# Side-chain edits at the interface of an antibody Fv with UPF0235 protein Desgi_3615

The N-terminal methionine of the target, UPF0235 protein Desgi_3615 from Eubacteriales, lay against loops from both chains of the starting antibody Fv. The rest of the site comprised neighbouring strands, a helix and the C-terminal tail. All structures and binding outcomes described here were computed, and no measured affinities support them.

Target sequence: MLDIKEDAGGVSIKIRVQPRAAKNQVSGVMEGALKVRLTAPPVDGAANKACCAFVAELLGVAKGRVAISQGHTGRNKTVRVEGLTAGQVLEKLNY

Starting Fv: VH: QVQLQESGPGLVKPSQTLSLTCSFSGFKLNKKLMQIGWIRQPSGKGLEWLAYISVGEPPDYNPSLKSRLTISKDTSKNQVSLKITSVTAADTAVYFCARAFLSVADYWGQGTLVTVSS VL: DIQMTQSTSSLSASVGDRVTITCRASQRISKALAWYQQKPGKAVKLLIYYASLLRSGVPSRFSGSGSGTDYTLTISSLQQEDFATYFCQQASSSPLTFGQGTKLEIK

Backbone model:
């Protein structure tokens, strides 16, 4: 199951990134983290930007509402998403 | 109208292979986070997760039975199958097929009883 | 492996009672917790997911709460149709594991 931390302003989601994929896509869940494959190379700035953009697209929110809060240099990241509840995240991912 | 229906042999002799089929309707196995699989319940006892299969990822098996389990899918027939080799009386249970999202089973079949007996 | 413990195997109650069923995980599961209802001869029903989210179509008298290792299912006013066995399940890590169940019986 996906580990989602919710507060009054939004959610924090654990993401496991696989870079240099053929396309951006969700590939599963591992140890509470949403597994995502990204086309971006495994350099920190490109991977972080691609991760936030993909999460914003998945969840239907503006890119400015999504930021890396932990794991800027690794494949295991925590992403902050403003303005959603845990239930809304789970609903968006069910499709 | 999501539906799942289990089909199995009813009676299996010890040491044989138990084969189960889940036929589903009202959806396709076409979402990355969607899983279909098997949970069993021995009479008067708790539930034991066996395996889930999804699109594009290897199957996930209960490690306590991993060497005896094989789960497979036929998406053109809307079917998921489970085989359990070398069965014993401990494998006597009701076997449920379930659809899951993020490993939470939101639809279950009614179950099929399999008895392992000489 | 994460073990799920429902310390009460059987509970007697009357229609109209408020009932609480507990479930404890052997380690933290980050609200990756579901509750199921099982009645003889019927398909198992999902009631609650993510510890506290009510599945569509489940009566509002059902609620879930908890975090970390300790979780509860509450039925605020028990109805005749609520007499069943209730299981918790963790979905935090493989293998997926269930509590042993709590049978809710008529007093």
């Amino acid at each position: 199951m996906l580990d989602i931390k919710e507060d009054a302003g939004g959610v924090s989601i654990k993401i496991r990134v696989q870079p240099r994929a053929a396309k951006n896509q969700v590939s599963g869940v591992m140890e509470g983290a949403l597994k995502v494959r990204l086309t971006a190379p495994p350099v920190d700035g490109a991977a972080n930007k691609a991760c936030c953009a993909f999460v914003a697209e998945l969840l239907g929110v503006a890119k400015g509402r999504v930021a890396i809060s932990q794991g800027h240099t690794g494949r295991n990241k925590t992403v902050r998403v403003e303005g959603l509840t845990a239930g809304q995240v789970l609903e968006k991912l069910n499709y | 109208q999501v539906q799942l229906q289990e089909s199995g042999p009813g009676l299996v002799k010890p040491s044989q292979t138990l084969s189960l089929t889940c036929s589903f309707s009202g959806f396709k196995l076409n979402k990355k986070l969607m899983q279909i699989g098997w949970i069993r319940q021995p009479s008067g006892k708790g539930l034991e997760w066996l395996a889930y299969i999804s699109v594009g990822e290897p199957p996930d098996y209960n490690p306590s039975l991993k060497s005896r389990l094989t789960i497979s899918k036929d998406t053109s027939k809307n079917q998921v199958s489970l085989k359990i080799t070398s069965v014993t009386a401990a494998d006597t249970a009701v076997y449920f097929c379930a659809r899951a999202f993020l490993s939470v089973a939101d639809y279950w079949g009614q179950g099929t009883l399999v008895t392992v007996s000489s | 492996d994460i073990q799920m413990t429902q310390s009460t195997s059987s509970l007697s109650a009357s229609v109209g009672d408020r009932v609480t069923i507990t479930c404890r995980a052997s380690q933290r599961i980050s609200k990756a917790l579901a509750w199921y209802q099982q009645k003889p001869g019927k398909a198992v029903k999902l009631l609650i997911y993510y510890a506290s989210l009510l599945r569509s179509g489940v009566p509002s008298r059902f609620s879930g709460s908890g975090s970390g290792t300790d979780y509860t299912l509450t039925i605020s006013s028990l109805q005749q149709e609520d007499f069943a066995t209730y299981f918790c399940q963790q979905a935090s890590s493989s293998p997926l594991t269930f509590g042993q169940g709590t049978k809710l019986e008529i007093k």

Binder residues carry the prefix VH or VL, and unprefixed residues belong to the target. Numbering runs sequentially along each chain. Each variant was compared with the working design, the best one up to that point.

## VH Leu33 to Tyr

VH Leu33, in CDR-H1, sat against target Val26, Gly28, Leu34 and Leu93. With tyrosine there, predicted affinity decreased sharply, and the edit was dropped. No reliable binding geometry emerged, possibly because the large phenol ring did not fit this nonpolar patch.

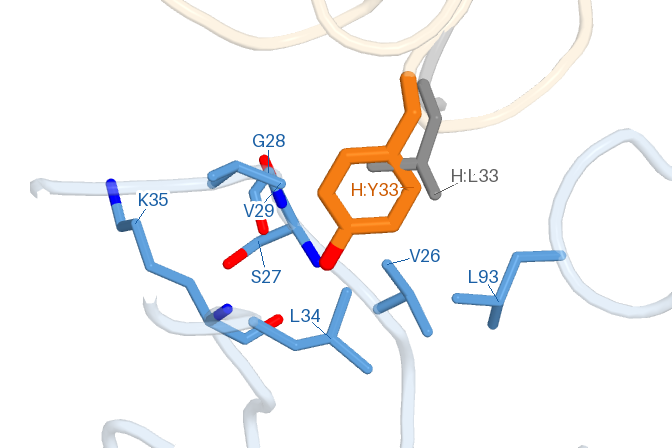
VH Leu33 (gray) to Tyr (orange), overlaid on the earlier design's pose, with target residues including Val26, Gly28, Leu34 and Leu93 in blue. Each close-up shows one of several predicted models, with close polar atoms joined by dashes; some don't hold up in repeat predictions, and the text doesn't count them.

## VL Ser92 to Tyr

VL Ser92, in CDR-L3, only grazed target Met1, Glu31 and Gly32. Tyrosine left predicted affinity essentially unchanged and was not kept. The ring rested against Glu31 while VL Ala91 lost its packing with Met1, so gain and loss may have cancelled.

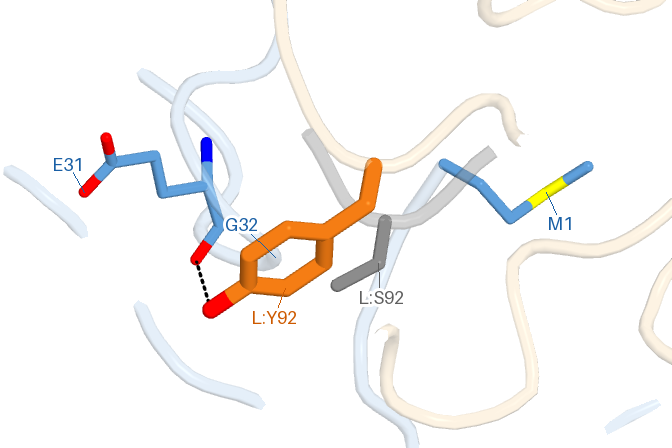
VL Ser92 to Tyr, with target Met1, Glu31 and Gly32.

## VH Met34 to His

VH Met34, in CDR-H1, had no consistent contact with the target. Predicted affinity increased with histidine, which entered the working design. The new side chain hydrogen-bonded to Asn94, and VH Phe101 gained contact with Leu90, although VH Leu33 lost Leu93. An imidazole, able to donate or accept hydrogen bonds, probably suited the asparagine amide better than a thioether did.

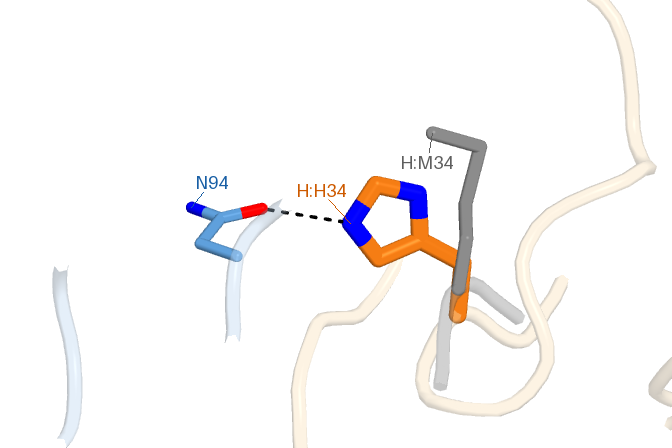
VH Met34 to His, with target Asn94.

## VL Tyr50 to Phe

VL Tyr50, in CDR-L2, hydrogen-bonded to the backbone of target Ile4 and lay against Ile4, Ala86 and Leu90. Removing its hydroxyl made little difference to predicted affinity, and tyrosine stayed. Phenylalanine lost Ile4 but still met Ala86 and Leu90 on the helix, suggesting that the hydrogen bond brought little net benefit.

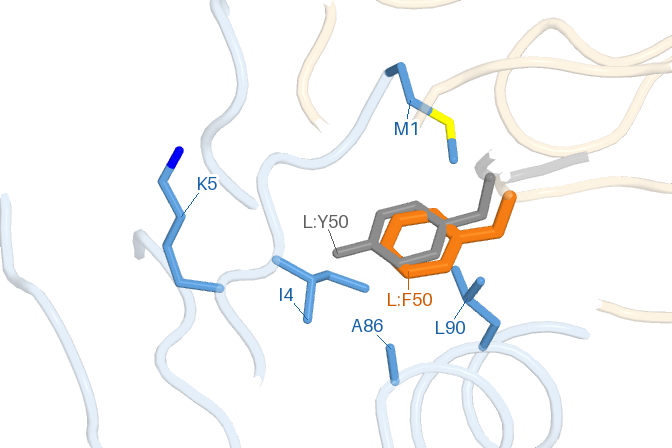
VL Tyr50 to Phe, with target Ile4, Ala86 and Leu90.

## VH Leu33 to Ile and VL Tyr50 to Phe

This variant paired isoleucine in place of VH Leu33, which touched Val26, Gly28 and Leu34, with phenylalanine in place of VL Tyr50, which touched Ile4, Ala86 and Leu90. A large decrease in predicted affinity followed, and neither edit was kept. The complex could not be modelled with confidence. Because the VL edit alone had been neutral, the isoleucine was the likelier cause.

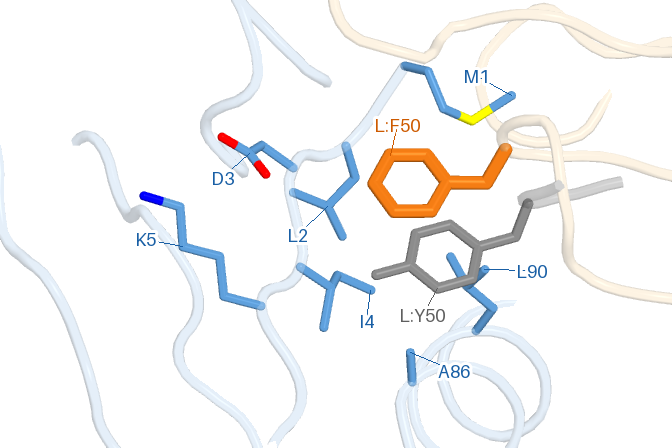
VL Tyr50 to Phe in the paired variant, with target Ile4, Ala86 and Leu90.

## VH Phe101 to Ile

VH Phe101, in CDR-H3, covered target Leu90, Leu93 and Asn94. Isoleucine greatly decreased predicted affinity and was discarded. The variant's placement was too uncertain to assign contacts, but a smaller, branched side chain may have been unable to replace the broad ring against the end of the helix.

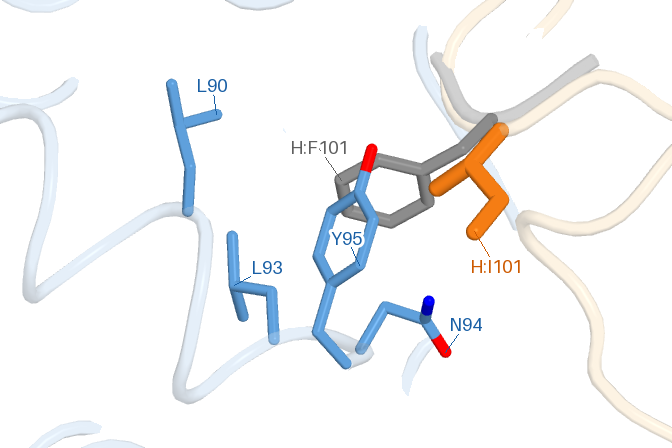
VH Phe101 to Ile, with target Leu90, Leu93 and Asn94.

## VH Lys31 to Arg and VL Ala91 to Lys

VH Lys31, in CDR-H1, lay along target Tyr95 and hydrogen-bonded to its backbone, while VL Ala91, in CDR-L3, shared a backbone hydrogen bond with Met1. With arginine and lysine in their respective places, predicted affinity decreased steeply, and both edits were dropped. No dependable pose was obtained. A long, charged side chain may have crowded Met1, but the effects of the edits could not be separated.

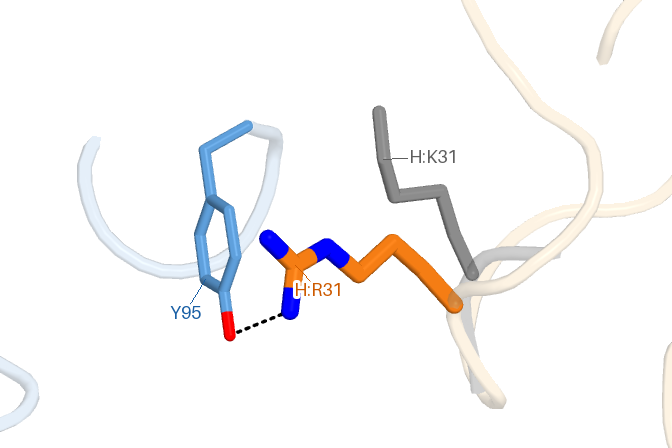
VH Lys31 to Arg, with target Tyr95.

## VH Leu102 to Met

VH Leu102, in CDR-H3, contacted only target Met1. Methionine increased predicted affinity and was carried forward. It kept Met1 and also reached Leu2, Val29, Leu90 and Leu93, while VL Ser30 gained packing against Asp3. Its flexible, unbranched chain probably extended farther into the hydrophobic cluster where the N-terminus, a strand and the helix met.

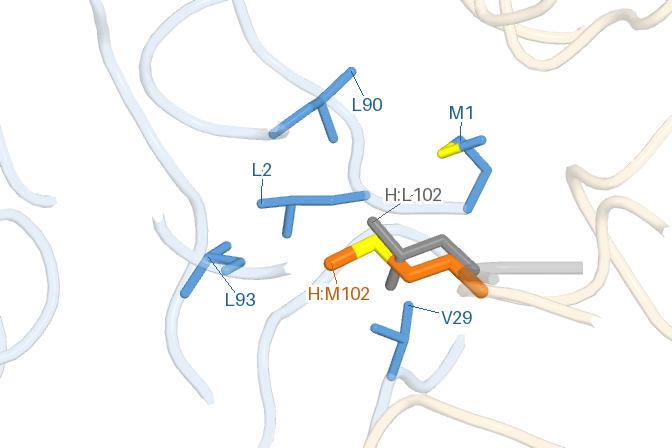
VH Leu102 to Met, with target Met1, Leu2, Val29, Leu90 and Leu93.

## VH Leu33 to Ile

VH Leu33, still against Val26, Gly28 and Leu34, was next changed to isoleucine alone. The decrease in predicted affinity was large, so leucine remained. Isoleucine touched Gly28 and Leu93 but missed Val26 and Leu34. VH Lys32 shifted from Val26 to Ser27, near the like charge of Arg37, VH Glu57 lost its salt bridge to Lys35, and VH Met102 lost Leu90. A new hydrogen bond from VH Arg99 to Asn94 did not compensate. Since the isomers match in size, branching next to the backbone probably disturbed the fit.

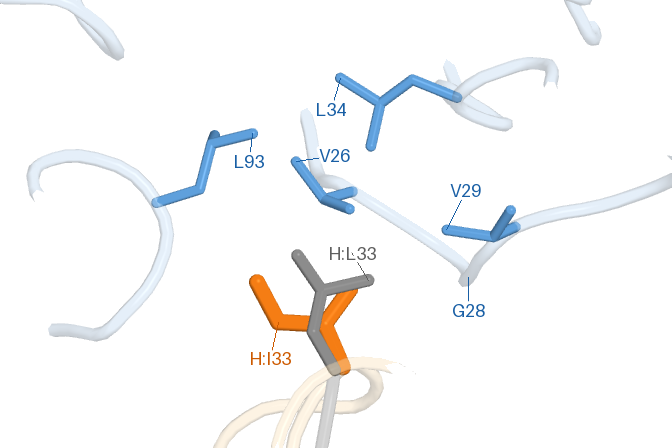
VH Leu33 to Ile, with target Val26, Gly28, Leu34 and Leu93.

## VH Val104 to Ile

VH Val104, in CDR-H3, rested on target Met1. Predicted affinity held roughly steady with isoleucine, which was not adopted. Although larger, it only brushed Met1, so the added carbon apparently found nothing useful to fill.

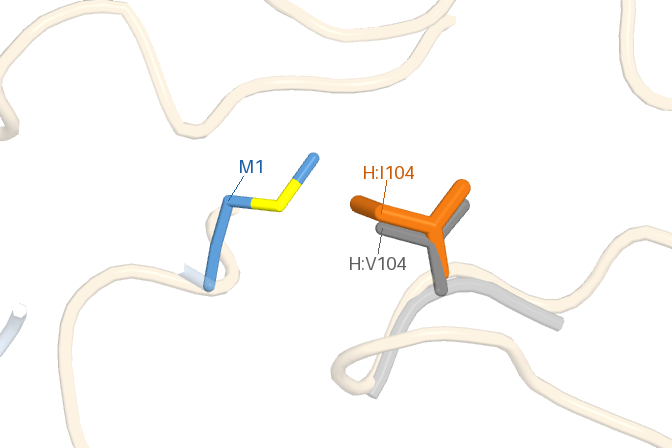
VH Val104 to Ile, with target Met1.

## VH Met102 to Gln

VH Met102 lay among Met1, Leu2, Val29, Leu90 and Leu93. When glutamine replaced it, predicted affinity decreased, and methionine was retained. Glutamine kept Met1 and Val29 and hydrogen-bonded to the Leu2 backbone, but it lost the helix leucines, and VL Leu53 lost Gly87. Despite its similar length, the polar side chain seemed a poorer match for these hydrophobic surroundings.

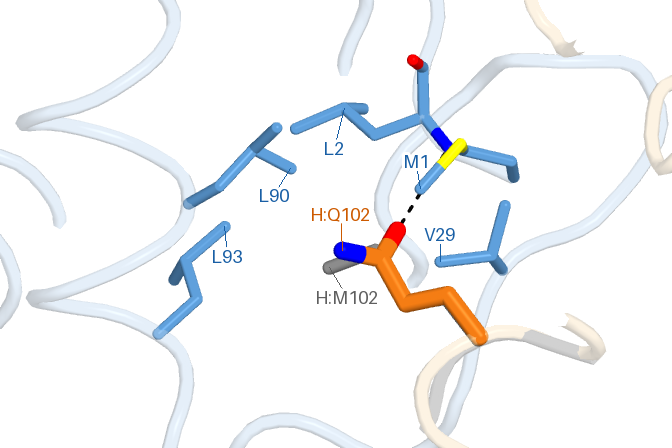
VH Met102 to Gln, with target Met1, Leu2, Val29, Leu90 and Leu93.

## VH Glu57 to His

VH Glu57, in CDR-H2, touched target Ser27 and formed salt bridges with Lys35 and Arg37. Histidine decreased predicted affinity and was set aside. It hydrogen-bonded to the Ser27 backbone, but a mostly neutral ring probably could not replace a carboxylate beside these basic residues.

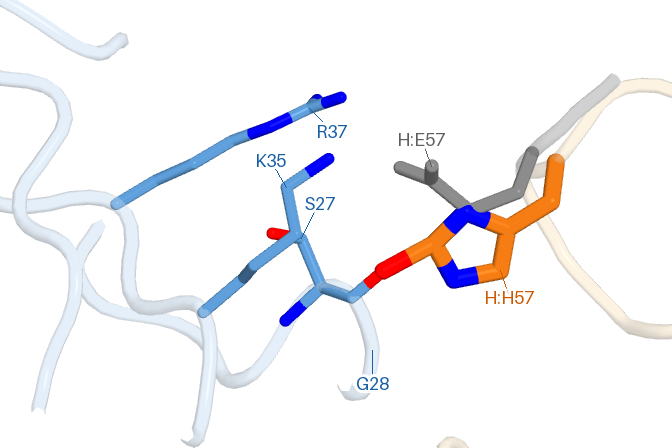
VH Glu57 to His, with target Ser27, Lys35 and Arg37.

## VH Gly56 to Leu and VH Asp106 to Glu

VH Gly56, in CDR-H2, made only glancing contact with target Arg37, and VH Asp106, in CDR-H3, had no persistent target partner. Together, leucine and glutamate increased predicted affinity, and both joined the working design. VH Leu56 settled against Ser27, and VH Glu106, longer by a methylene, hydrogen-bonded to Asn94. Added packing, longer reach or both may have helped, as neither edit was tested alone.

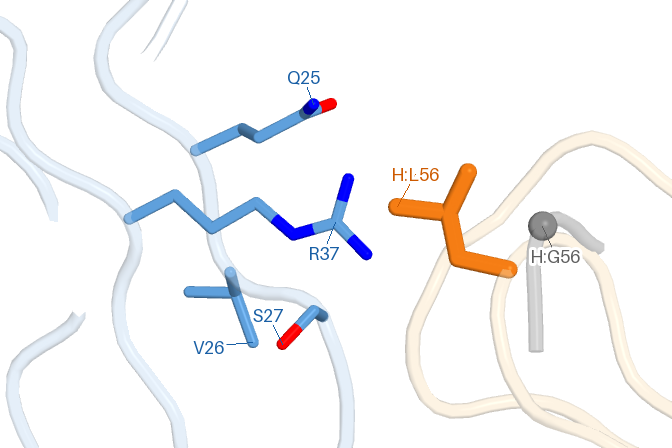
VH Gly56 to Leu, with target Gln25, Val26, Ser27 and Arg37.

## VH Lys31 to Leu and VH Met102 to Val

VH Lys31 lay against Tyr95, while VH Met102 occupied the hydrophobic cluster and now shared a backbone hydrogen bond with Met1. Predicted affinity decreased markedly with leucine and valine, and neither was retained. VH Leu31 scarcely reached Tyr95, and VH Val102 kept only its packing with Met1 and Val29. Elsewhere, VH Glu57 lost Ser27 and VH His34 gained packing against Asn94. Valine was probably too short to reach the helix, although either edit could have contributed to the decrease.

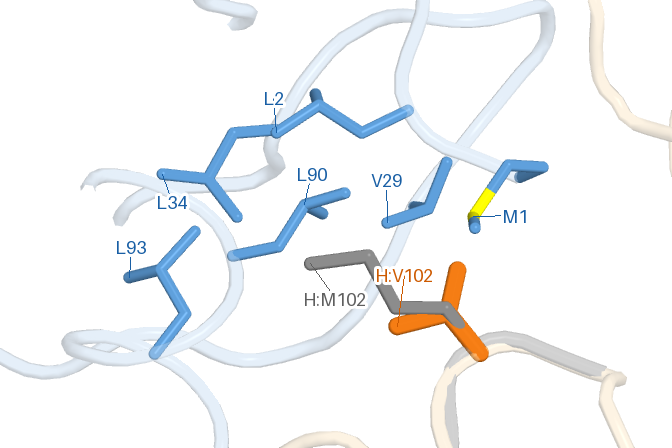
VH Met102 to Val, with target Met1, Leu2, Val29, Leu90 and Leu93.

## VH Glu57 to Thr

At this stage VH Glu57 touched Ser27 and formed a salt bridge with Lys35. Threonine brought a decrease in predicted affinity, so glutamate stayed. The short, neutral side chain only skimmed Ser27, and Met1 lost both its backbone hydrogen bond to VH Met102 and its contact with VH Val104. As with histidine, the missing negative charge was a likely cause.

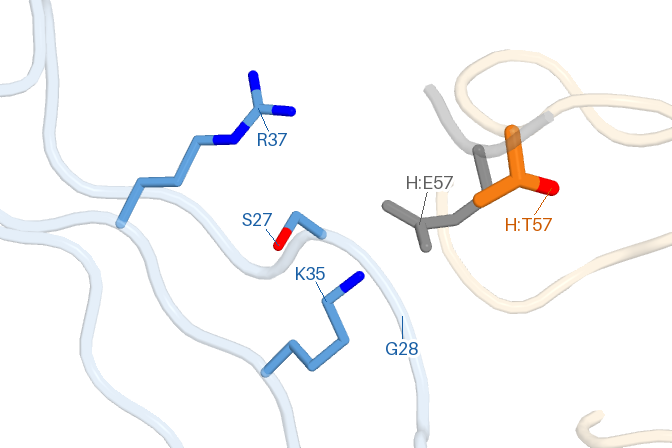
VH Glu57 to Thr, with target Ser27, Lys35 and Arg37.

## VH Met102 to Leu

VH Met102, in contact with Met1, Leu2, Val29, Leu90 and Leu93, was returned to leucine. Predicted affinity decreased, and the reversion was not kept. Leucine reached only Met1 and Val29 and lacked the backbone hydrogen bond, while VH Glu57 lost Ser27 and VH Val104 lost Met1. This again suggested that the cluster favored a long, unbranched, nonpolar side chain.

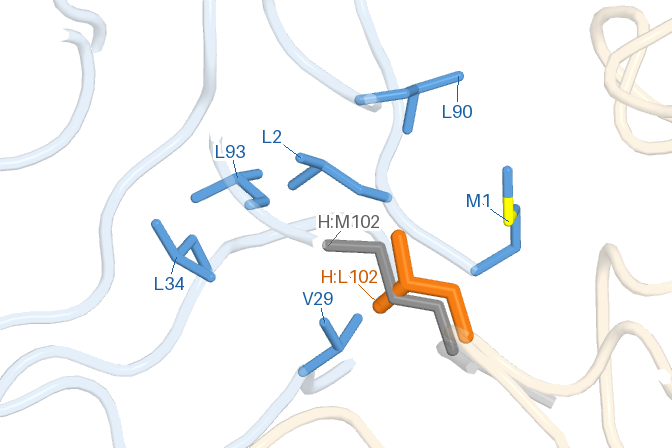
VH Met102 to Leu, with target Met1, Leu2, Val29, Leu90 and Leu93.

## The combined edits

The best design overall carried VH Met34 to His, VH Gly56 to Leu, VH Leu102 to Met and VH Asp106 to Glu, with VL unchanged. Its predicted affinity was far higher than that of the starting Fv, and its interface was modelled with confidence.

Final Fv: VH: QVQLQESGPGLVKPSQTLSLTCSFSGFKLNKKLHQIGWIRQPSGKGLEWLAYISVLEPPDYNPSLKSRLTISKDTSKNQVSLKITSVTAADTAVYFCARAFMSVAEYWGQGTLVTVSS VL: DIQMTQSTSSLSASVGDRVTITCRASQRISKALAWYQQKPGKAVKLLIYYASLLRSGVPSRFSGSGSGTDYTLTISSLQQEDFATYFCQQASSSPLTFGQGTKLEIK

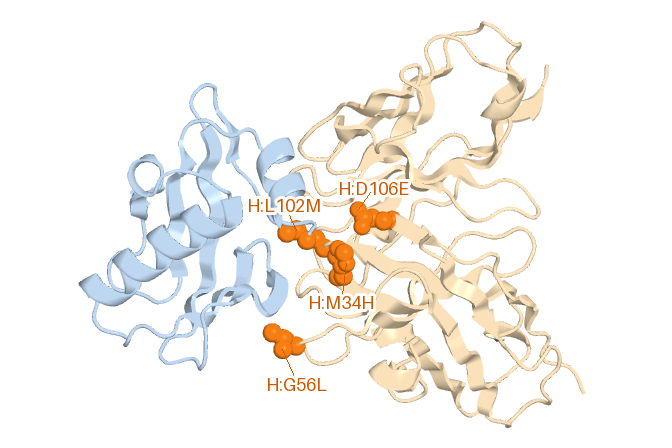
The final complex, with the target in pale blue, the binder in pale orange and the side chains that differ from the start as orange spheres.

The predictions favored a closely fitted hydrophobic core: leucine at VH 33 against Val26, Gly28 and Leu34, phenylalanine at VH 101 on the end of the helix, and methionine at VH 102 spanning from Met1 to Leu90 and Leu93. Around this core they favored glutamate at VH 57 facing Lys35 and histidine at VH 34 as a hydrogen-bond partner for Asn94. VH Leu56 and VH Glu106 were supported only as a pair. VL 50, VL 92 and VH 104 tolerated the substitutions tried, without gain.

The changes to avoid, according to these predictions, were a bulky ring or β-branching at VH 33, a smaller aliphatic residue at VH 101, branched or polar side chains at VH 102, and loss of the negative charge at VH 57. In the modelled core, hydrophobicity alone was not enough, and each side chain also needed a suitable shape and reach.